# Side-chain requirements of a minibinder against FliW

The target was the bacterial flagellar assembly factor FliW.

Target sequence: MLLETRQFGPMEITDDDIIRFPKGILGFEELEQYVIVDHTDSRPFRWLQCVDMPDLAFVVVNPIVFFPDYRVEVHAKEVADIGVDDPHDVEILVIVTIPSQIEQMAINLQGPLLINAVNRTAKQLVLTSSEYTVQHSITEQLSHIQKLKERHPAAIVELTR

Starting minibinder: SKLTKKFINILKKLQKKVRSKGLTREERRELFEEFKEKLKKELGDEVNEIMEALASAVLLVDL

Backbone model:
């Protein structure tokens, strides 16, 4: 099928490309279907493109690029609705905000996106930890980042009972 | 830091160019390549892959 996007123009996708958020993303709860668009020049940043809204895409990144110790601790019950059996099958992405005032770029570590790589069902989780916030500055991290490694380990998901 | 401030200033100039001109996708790609050359001239070996990736993201978001 043809996917319309503001940033990338028309793109060919299949049903296997679609990631489903049954409860949507905060502020966009009625929009359930997304595709990850990977643009070589912007790696490690990727775009979570809404299928039904060409103008809506979230900039997403693996949080360990900026925060190597990032981990998600979650009761198995909280991810059962996306069919998680093995936490190694979960991909974690976080939303990056790029506002008009560029120095205010931020990363939302409190609201990660958890994607079940097996069934392509996903949810946004809200972490209750006081250590993470919705507005972590990226610009303060830029001067400390070493050469981007070709491979990054997945962020750690720890299930509790 | 001095490096971060230099990068942000250059990135603001890119953002202003993109917003003022109504560029095609091809013109934005050409502007991005020009911007990468400017980064190398002003920042030298201190330019990293994250800086270039972020510039690409900024250019695409402002469409």
């Amino acid at each position: 099928m043809l996917l319309e996007t503001r940033q990338f123009g028309p793109m060919e996708i299949t049903d296997d490309d679609i990631i489903r958020f049954p409860k949507g993303i905060l502020g966009f709860e009625e929009l359930e279907q997304y595709v990850i668009v990977d643009h070589t020049d912007s790696r490690p940043f990727r775009w979570l493109q809404c299928v039904d809204m060409p103008d809506l895409a979230f900039v997403v990144v693996n949080p360990i690029v900026f925060f190597p110790d990032y981990r998600v601790e979650v009761h198995a019950k909280e991810v059962a609705d996306i069919g998680v059996d093995d936490p190694h099958d979960v991909e974690i992405l976080v939303i990056v905000t790029i506002p008009s005032q560029i120095e205010q770029m931020a990363i939302n570590l409190q609201g990660p996106l958890l994607i079940n790589a097996v069934n392509r069902t996903a949810k946004q989780l809200v972490l209750t930890s006081s250590e993470y916030t919705v507005q972590h500055s990226i610009t303060e991290q830029l001067s400390h980042i070493q050469k981007l490694k070709e491979r990054h380990p997945a962020a750690i998901v720890e299930l509790t009972r | 830091s001095k490096l971060t401030k230099k990068f942000i200033n250059i990135l603001k100039k890119l953002q202003k160019k993109v917003r003022s001109k109504g560029l095609t996708r091809e013109e934005r790609r050409e502007l991005f390549e020009e911007f990468k050359e400017k980064l190398k001239k002003e920042l030298g070996d201190e330019v990293n892959e994250i800086m270039e990736a972020l510039a690409s993201a900024v250019l695409l978001v402002d469409l």

All structures and binding outcomes described here were computed, and none was measured.

## Around target F45

The first variant combined Q15F and A53I. Binder Q15 had hydrogen-bonded to the backbone of target S100 and touched I102, while binder A53 lay against target S42 and F45. The pair ranked lower than the starting design, which remained the incumbent. F15 kept only the I102 contact, and I53 met target P44, F45 and F66 in a shifted pose. Either the lost hydrogen bond or the added bulk could have been responsible.

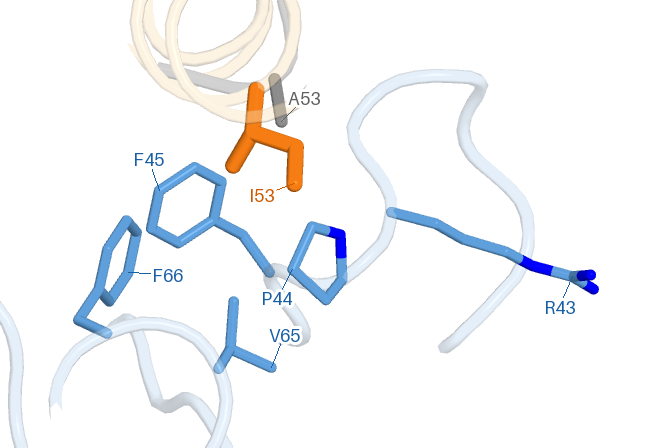
A53I beside target P44, F45 and F66, with the old binder overlaid on the new pose (old side chain gray, new orange, target residues blue). The close-ups each come from a single predicted structure, whose polar contacts are dashed; the text goes by what most predictions agree on, which may be fewer bonds.

Next came R25I, L54V and A57W. Binder R25 had bonded to the backbone of target R6, L54 had rested on target F45, M105 and L142, and A57 had grazed target S42, W47 and I98. The result was a large predicted loss. No reliable binding mode emerged; tryptophan may have been too large for its site, but its effect could not be isolated.

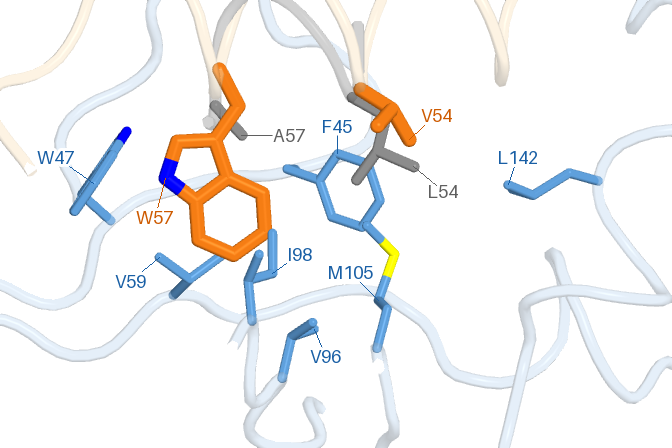
A57W and L54V near target F45, W47, I98 and M105.

F7E, R25V and L54M altered two of the same positions along with binder F7, which had leaned on target L142. The calculation strongly disfavored this variant and could not place it with confidence. Putting a charge against leucine was one plausible cause among three changes.

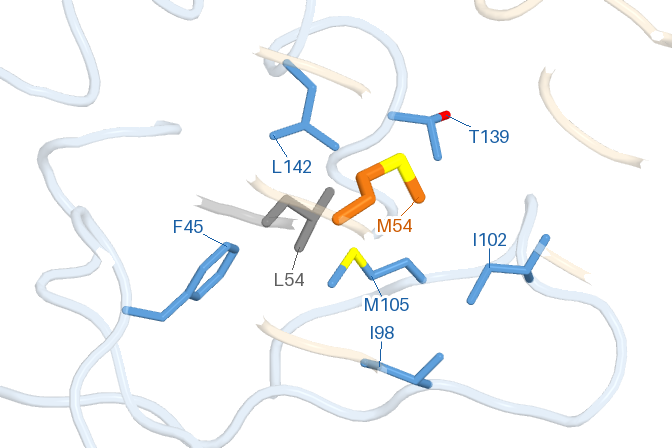
L54M among target F45, M105 and L142.

## Facing target F8 and H39

L60K replaced a binder leucine that contacted target F8, H39 and W47. Predicted affinity was lower. The lysine kept the H39 and W47 contacts and formed hydrogen bonds with target Q7 and S42, but no longer touched F8. The polar bonds apparently did not make up for removing a hydrophobic side chain from aromatic surroundings.

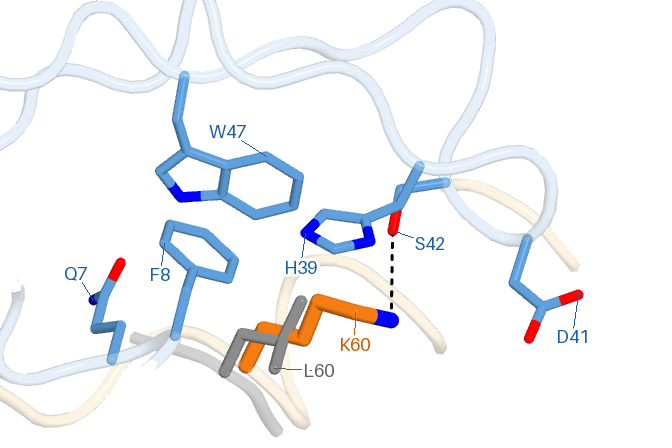
L60K with target Q7, F8, H39, S42 and W47.

The same leucine was changed in L60P, together with K6E and L39A at binder positions lacking persistent target contacts. This combination was predicted to be deleterious. Its docking was uncertain, perhaps because proline distorted the third helix or because L39A loosened the binder's fold.

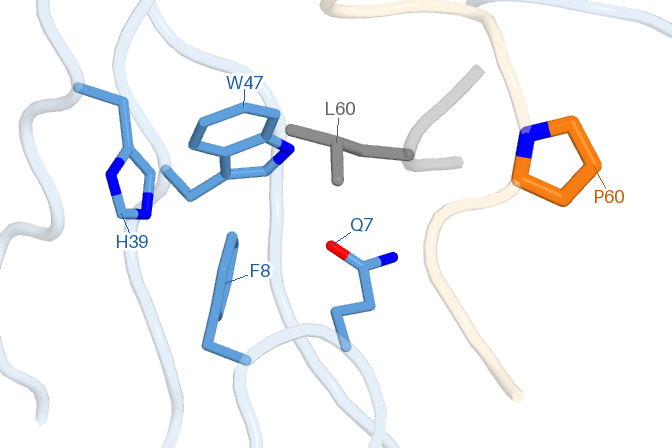
L60P near target Q7, F8, H39 and W47.

T4V and S56F replaced two small polar residues, the first touching target T139 and the second target D41 and S42. A large predicted gain made this variant the incumbent. V4 extended its contacts to target L142 and S143, while F56 added target F8 and H39 to the partners of the serine. Both mutations plausibly buried more nonpolar surface, and neither could be credited alone.

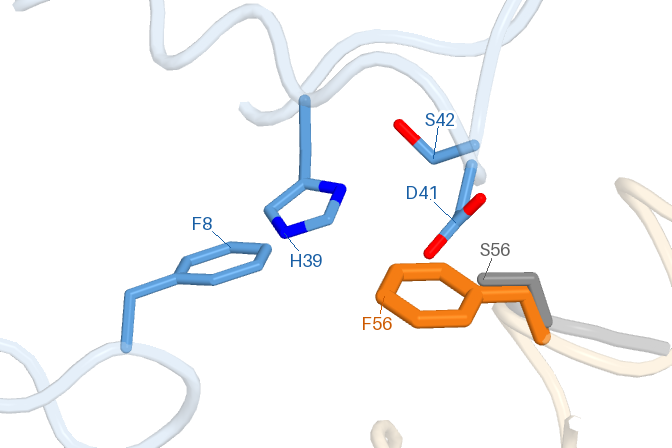
S56F beside target F8, H39, D41 and S42.

On this background, F56S removed the ring from those partners, and L63Q changed the binder's last residue, which lay against target R6 and Q7. The variant ranked lower. S56 reached only target D41 and S42, while Q63 gained a hydrogen bond to the backbone of target Q7. Since V4 was retained, the result suggested that the ring mattered, although L63Q may have contributed.

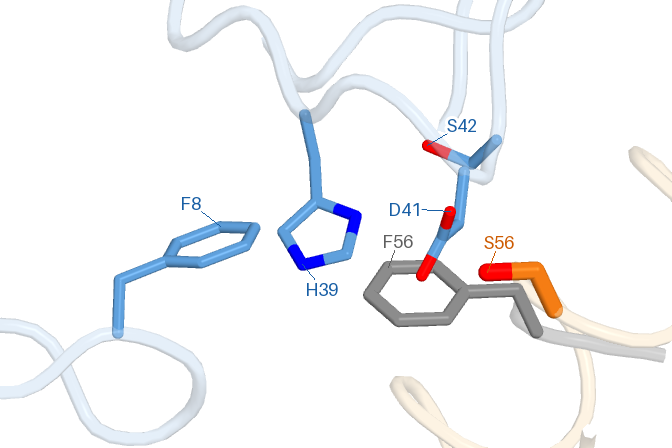
F56S with target F8, H39, D41 and S42.

## The middle of the third helix and its flanks

A57V enlarged a binder alanine that only brushed target W47 and I98. The calculation favored it, and it was carried forward with V4 and F56. Valine contacted target F45, W47, V59 and I98, probably filling a hydrophobic hollow that alanine had left partly empty.

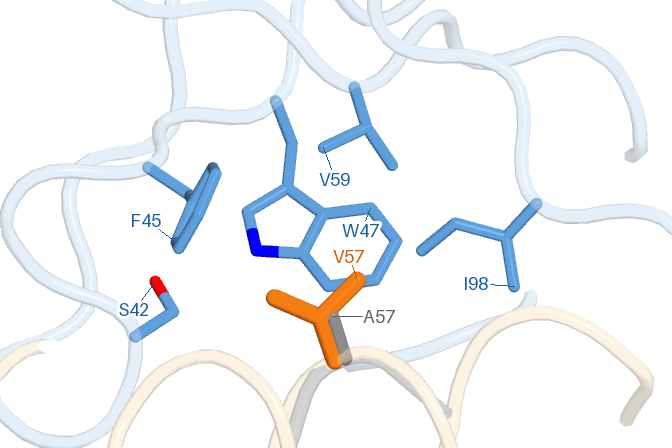
A57V among target F45, W47, V59 and I98.

Q15F, R25A and A53S were then combined. Binder Q15 lay loosely against target P99, S100 and I102, R25 engaged target R6, Q7 and F8, and A53 sat on target S42 and F45. Predicted affinity was much lower. With no dependable pose, contacts could not explain the loss, though removing the arginine's hydrogen bonds or placing a hydroxyl beside F45 might have contributed.

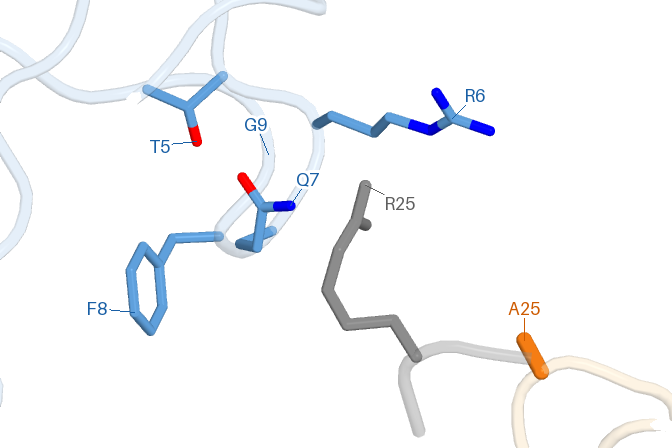
R25A near target R6, Q7 and F8, with the variant overlaid on the earlier design's pose.

E52H and V57K changed a glutamate at the fringe of target D41 and the valine in the hydrophobic hollow. The pair ranked far below the incumbent. H52 remained marginal, whereas K57 kept target W47, V59 and I98 but lost F45. The cost of burying a charge among nonpolar side chains was the likelier explanation.

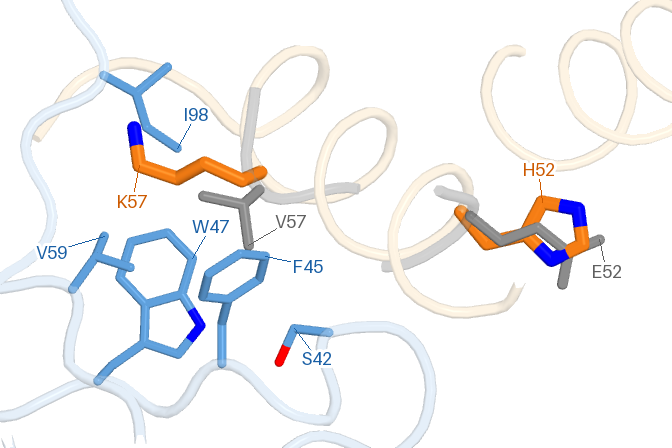
V57K and E52H with target F45, W47, V59 and I98.

Another variant carried E46D, I50A and F56K. Binder E46 had no stable partner, I50 lay on target P44, F66 and I145, and F56 spanned target F8, H39, D41 and S42. The predicted loss was large. D46 stayed unengaged, A50 retained only target I145, and K56 only target S42, suggesting that two packing sites had been weakened at once.

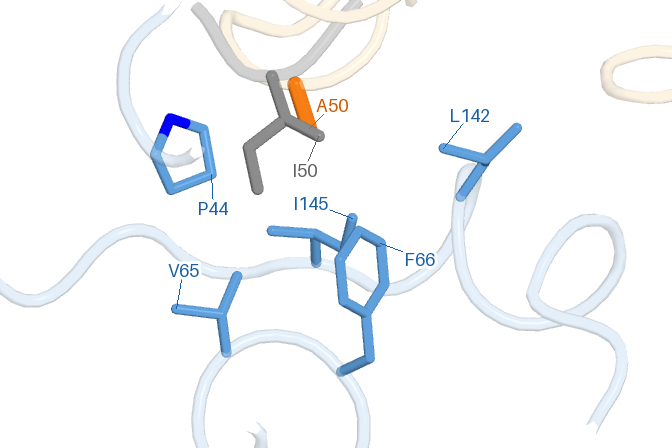
I50A near target P44, F66 and I145.

In the binder's first two helices, L11I and F32R replaced residues resting on target I102 and D41, respectively. They were predicted to be strongly deleterious, even though I11 kept its contact and R32 formed a salt bridge with D41. These local contacts did not explain the result. The mutations may have disturbed packing between the helices, consistent with binder R25 losing its hydrogen bond to target R6.

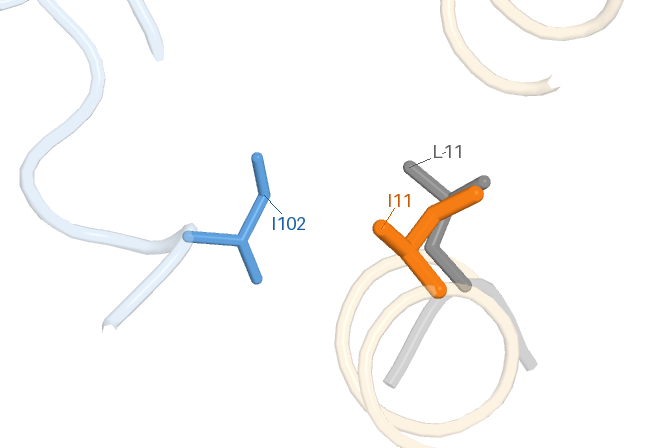
L11I beside target I102.

A53T and F56N put polar groups in place of the alanine on target S42 and F45 and the ring beside target F8 and H39. The variant was strongly disfavored by the calculation. T53 and N56 hydrogen-bonded to the target backbone at R43 and D41, respectively, but gave up the contacts with F45, F8 and H39. As with L60K, hydrogen bonds seemed a poor exchange for nonpolar packing.

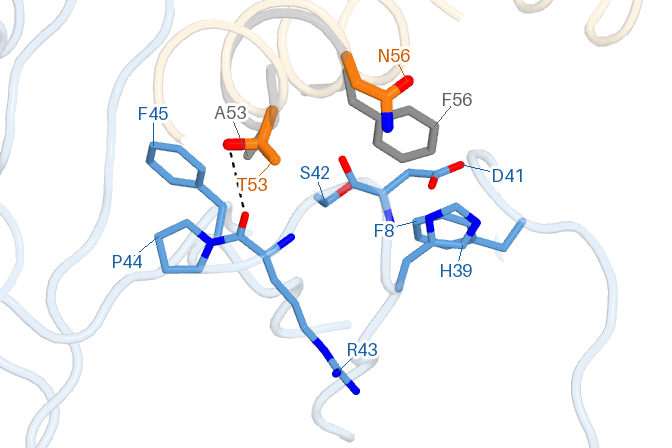
A53T and F56N with target F8, H39, D41, R43 and F45.

A53G removed only the methyl group that faced target S42 and F45. This alone produced a large predicted loss, and the binder could no longer be positioned reliably. The methyl probably provided a close fit, and glycine's flexibility may also have destabilized the helix.

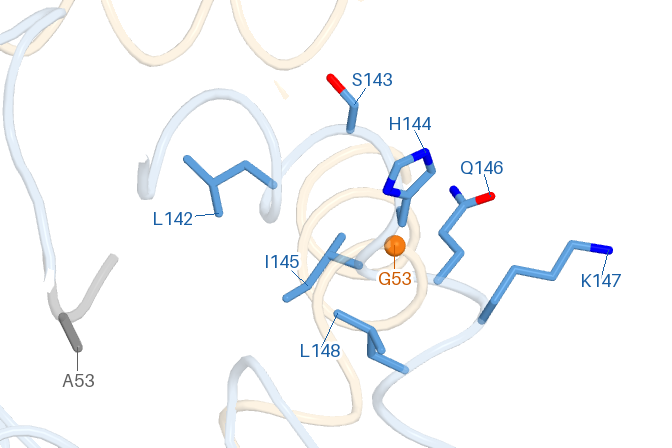
A53G, with the variant overlaid on the earlier design's pose and target L142 through L148 drawn.

## The binder's C-terminal turns

K13E, R29K and D62F changed binder residues with little part in the interface: only R29 made a glancing contact, with target H39. Predicted affinity was higher, and the variant became the incumbent. E13 and K29 had no lasting target partners, but F62 lay against target I98, P99, S100 and I102. Elsewhere, binder R25 lost its hydrogen bonds to the target backbone, while binder R28 gained one to target Q7. The new aromatic packing was the most plausible source of the gain, although it was not tested separately.

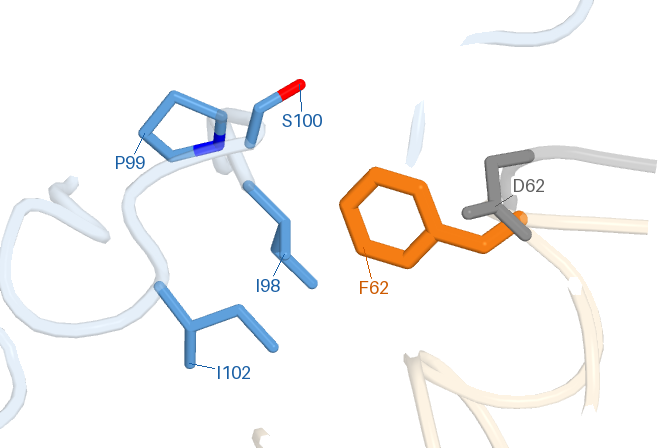
D62F beside target I98, P99, S100 and I102.

F56P replaced the ring that now rested on target H39, D41 and S42. It ranked far lower than the incumbent. Proline kept D41 and S42 but lost H39, and its lack of a backbone amide hydrogen probably also disrupted the third helix.

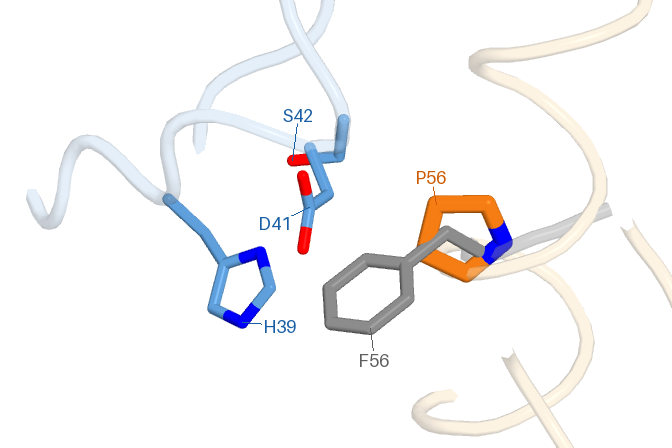
F56P with target H39, D41 and S42.

## The interface as a whole

The best design carried T4V, K13E, R29K, S56F, A57V and D62F. It ranked far higher than the starting design, and its interface was predicted with confidence.

Final sequence: SKLVKKFINILKELQKKVRSKGLTREERKELFEEFKEKLKKELGDEVNEIMEALAFVVLLVFL

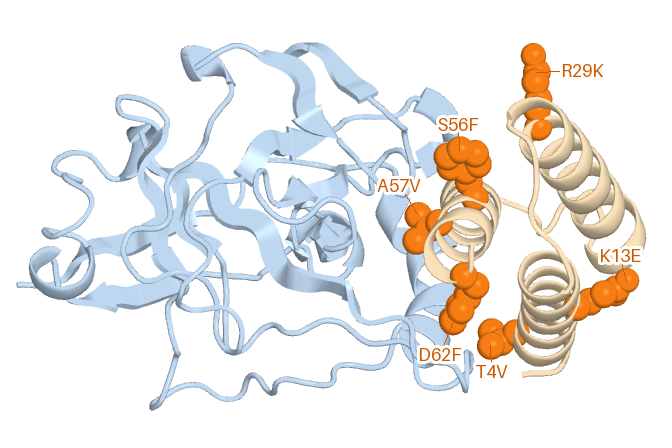
The final complex, with the target pale blue, the binder pale orange and side chains that differ from the start as orange spheres.

The predictions favored a largely hydrophobic face on the binder's third helix, with each side chain sized to its site. Single mutations gave the clearest evidence: valine over alanine at 57, against target F45, W47, V59 and I98; alanine over glycine at 53, against target S42 and F45; and leucine over lysine at 60, beside target F8 and W47. Evidence drawn mainly from combined mutations supported phenylalanine at 56 near target H39, phenylalanine at 62 along target I98 to I102, and retention of binder I50 and L54 around target F45.

Around this core, the best-ranked design placed nonpolar V4, F7, I8 and L11 against target T139, L142 and I102, and kept F32 on target D41. Binder K12, Q15 and R19 supplied polar links to target E103 and S100, though their individual value was not established.

The calculations argued against charged or polar replacements on the hydrophobic face, even those that added hydrogen bonds or a salt bridge, and against proline or glycine at the tested positions of the third helix. More tentatively, they disfavored residues larger than alanine at 53 and one as large as tryptophan at 57.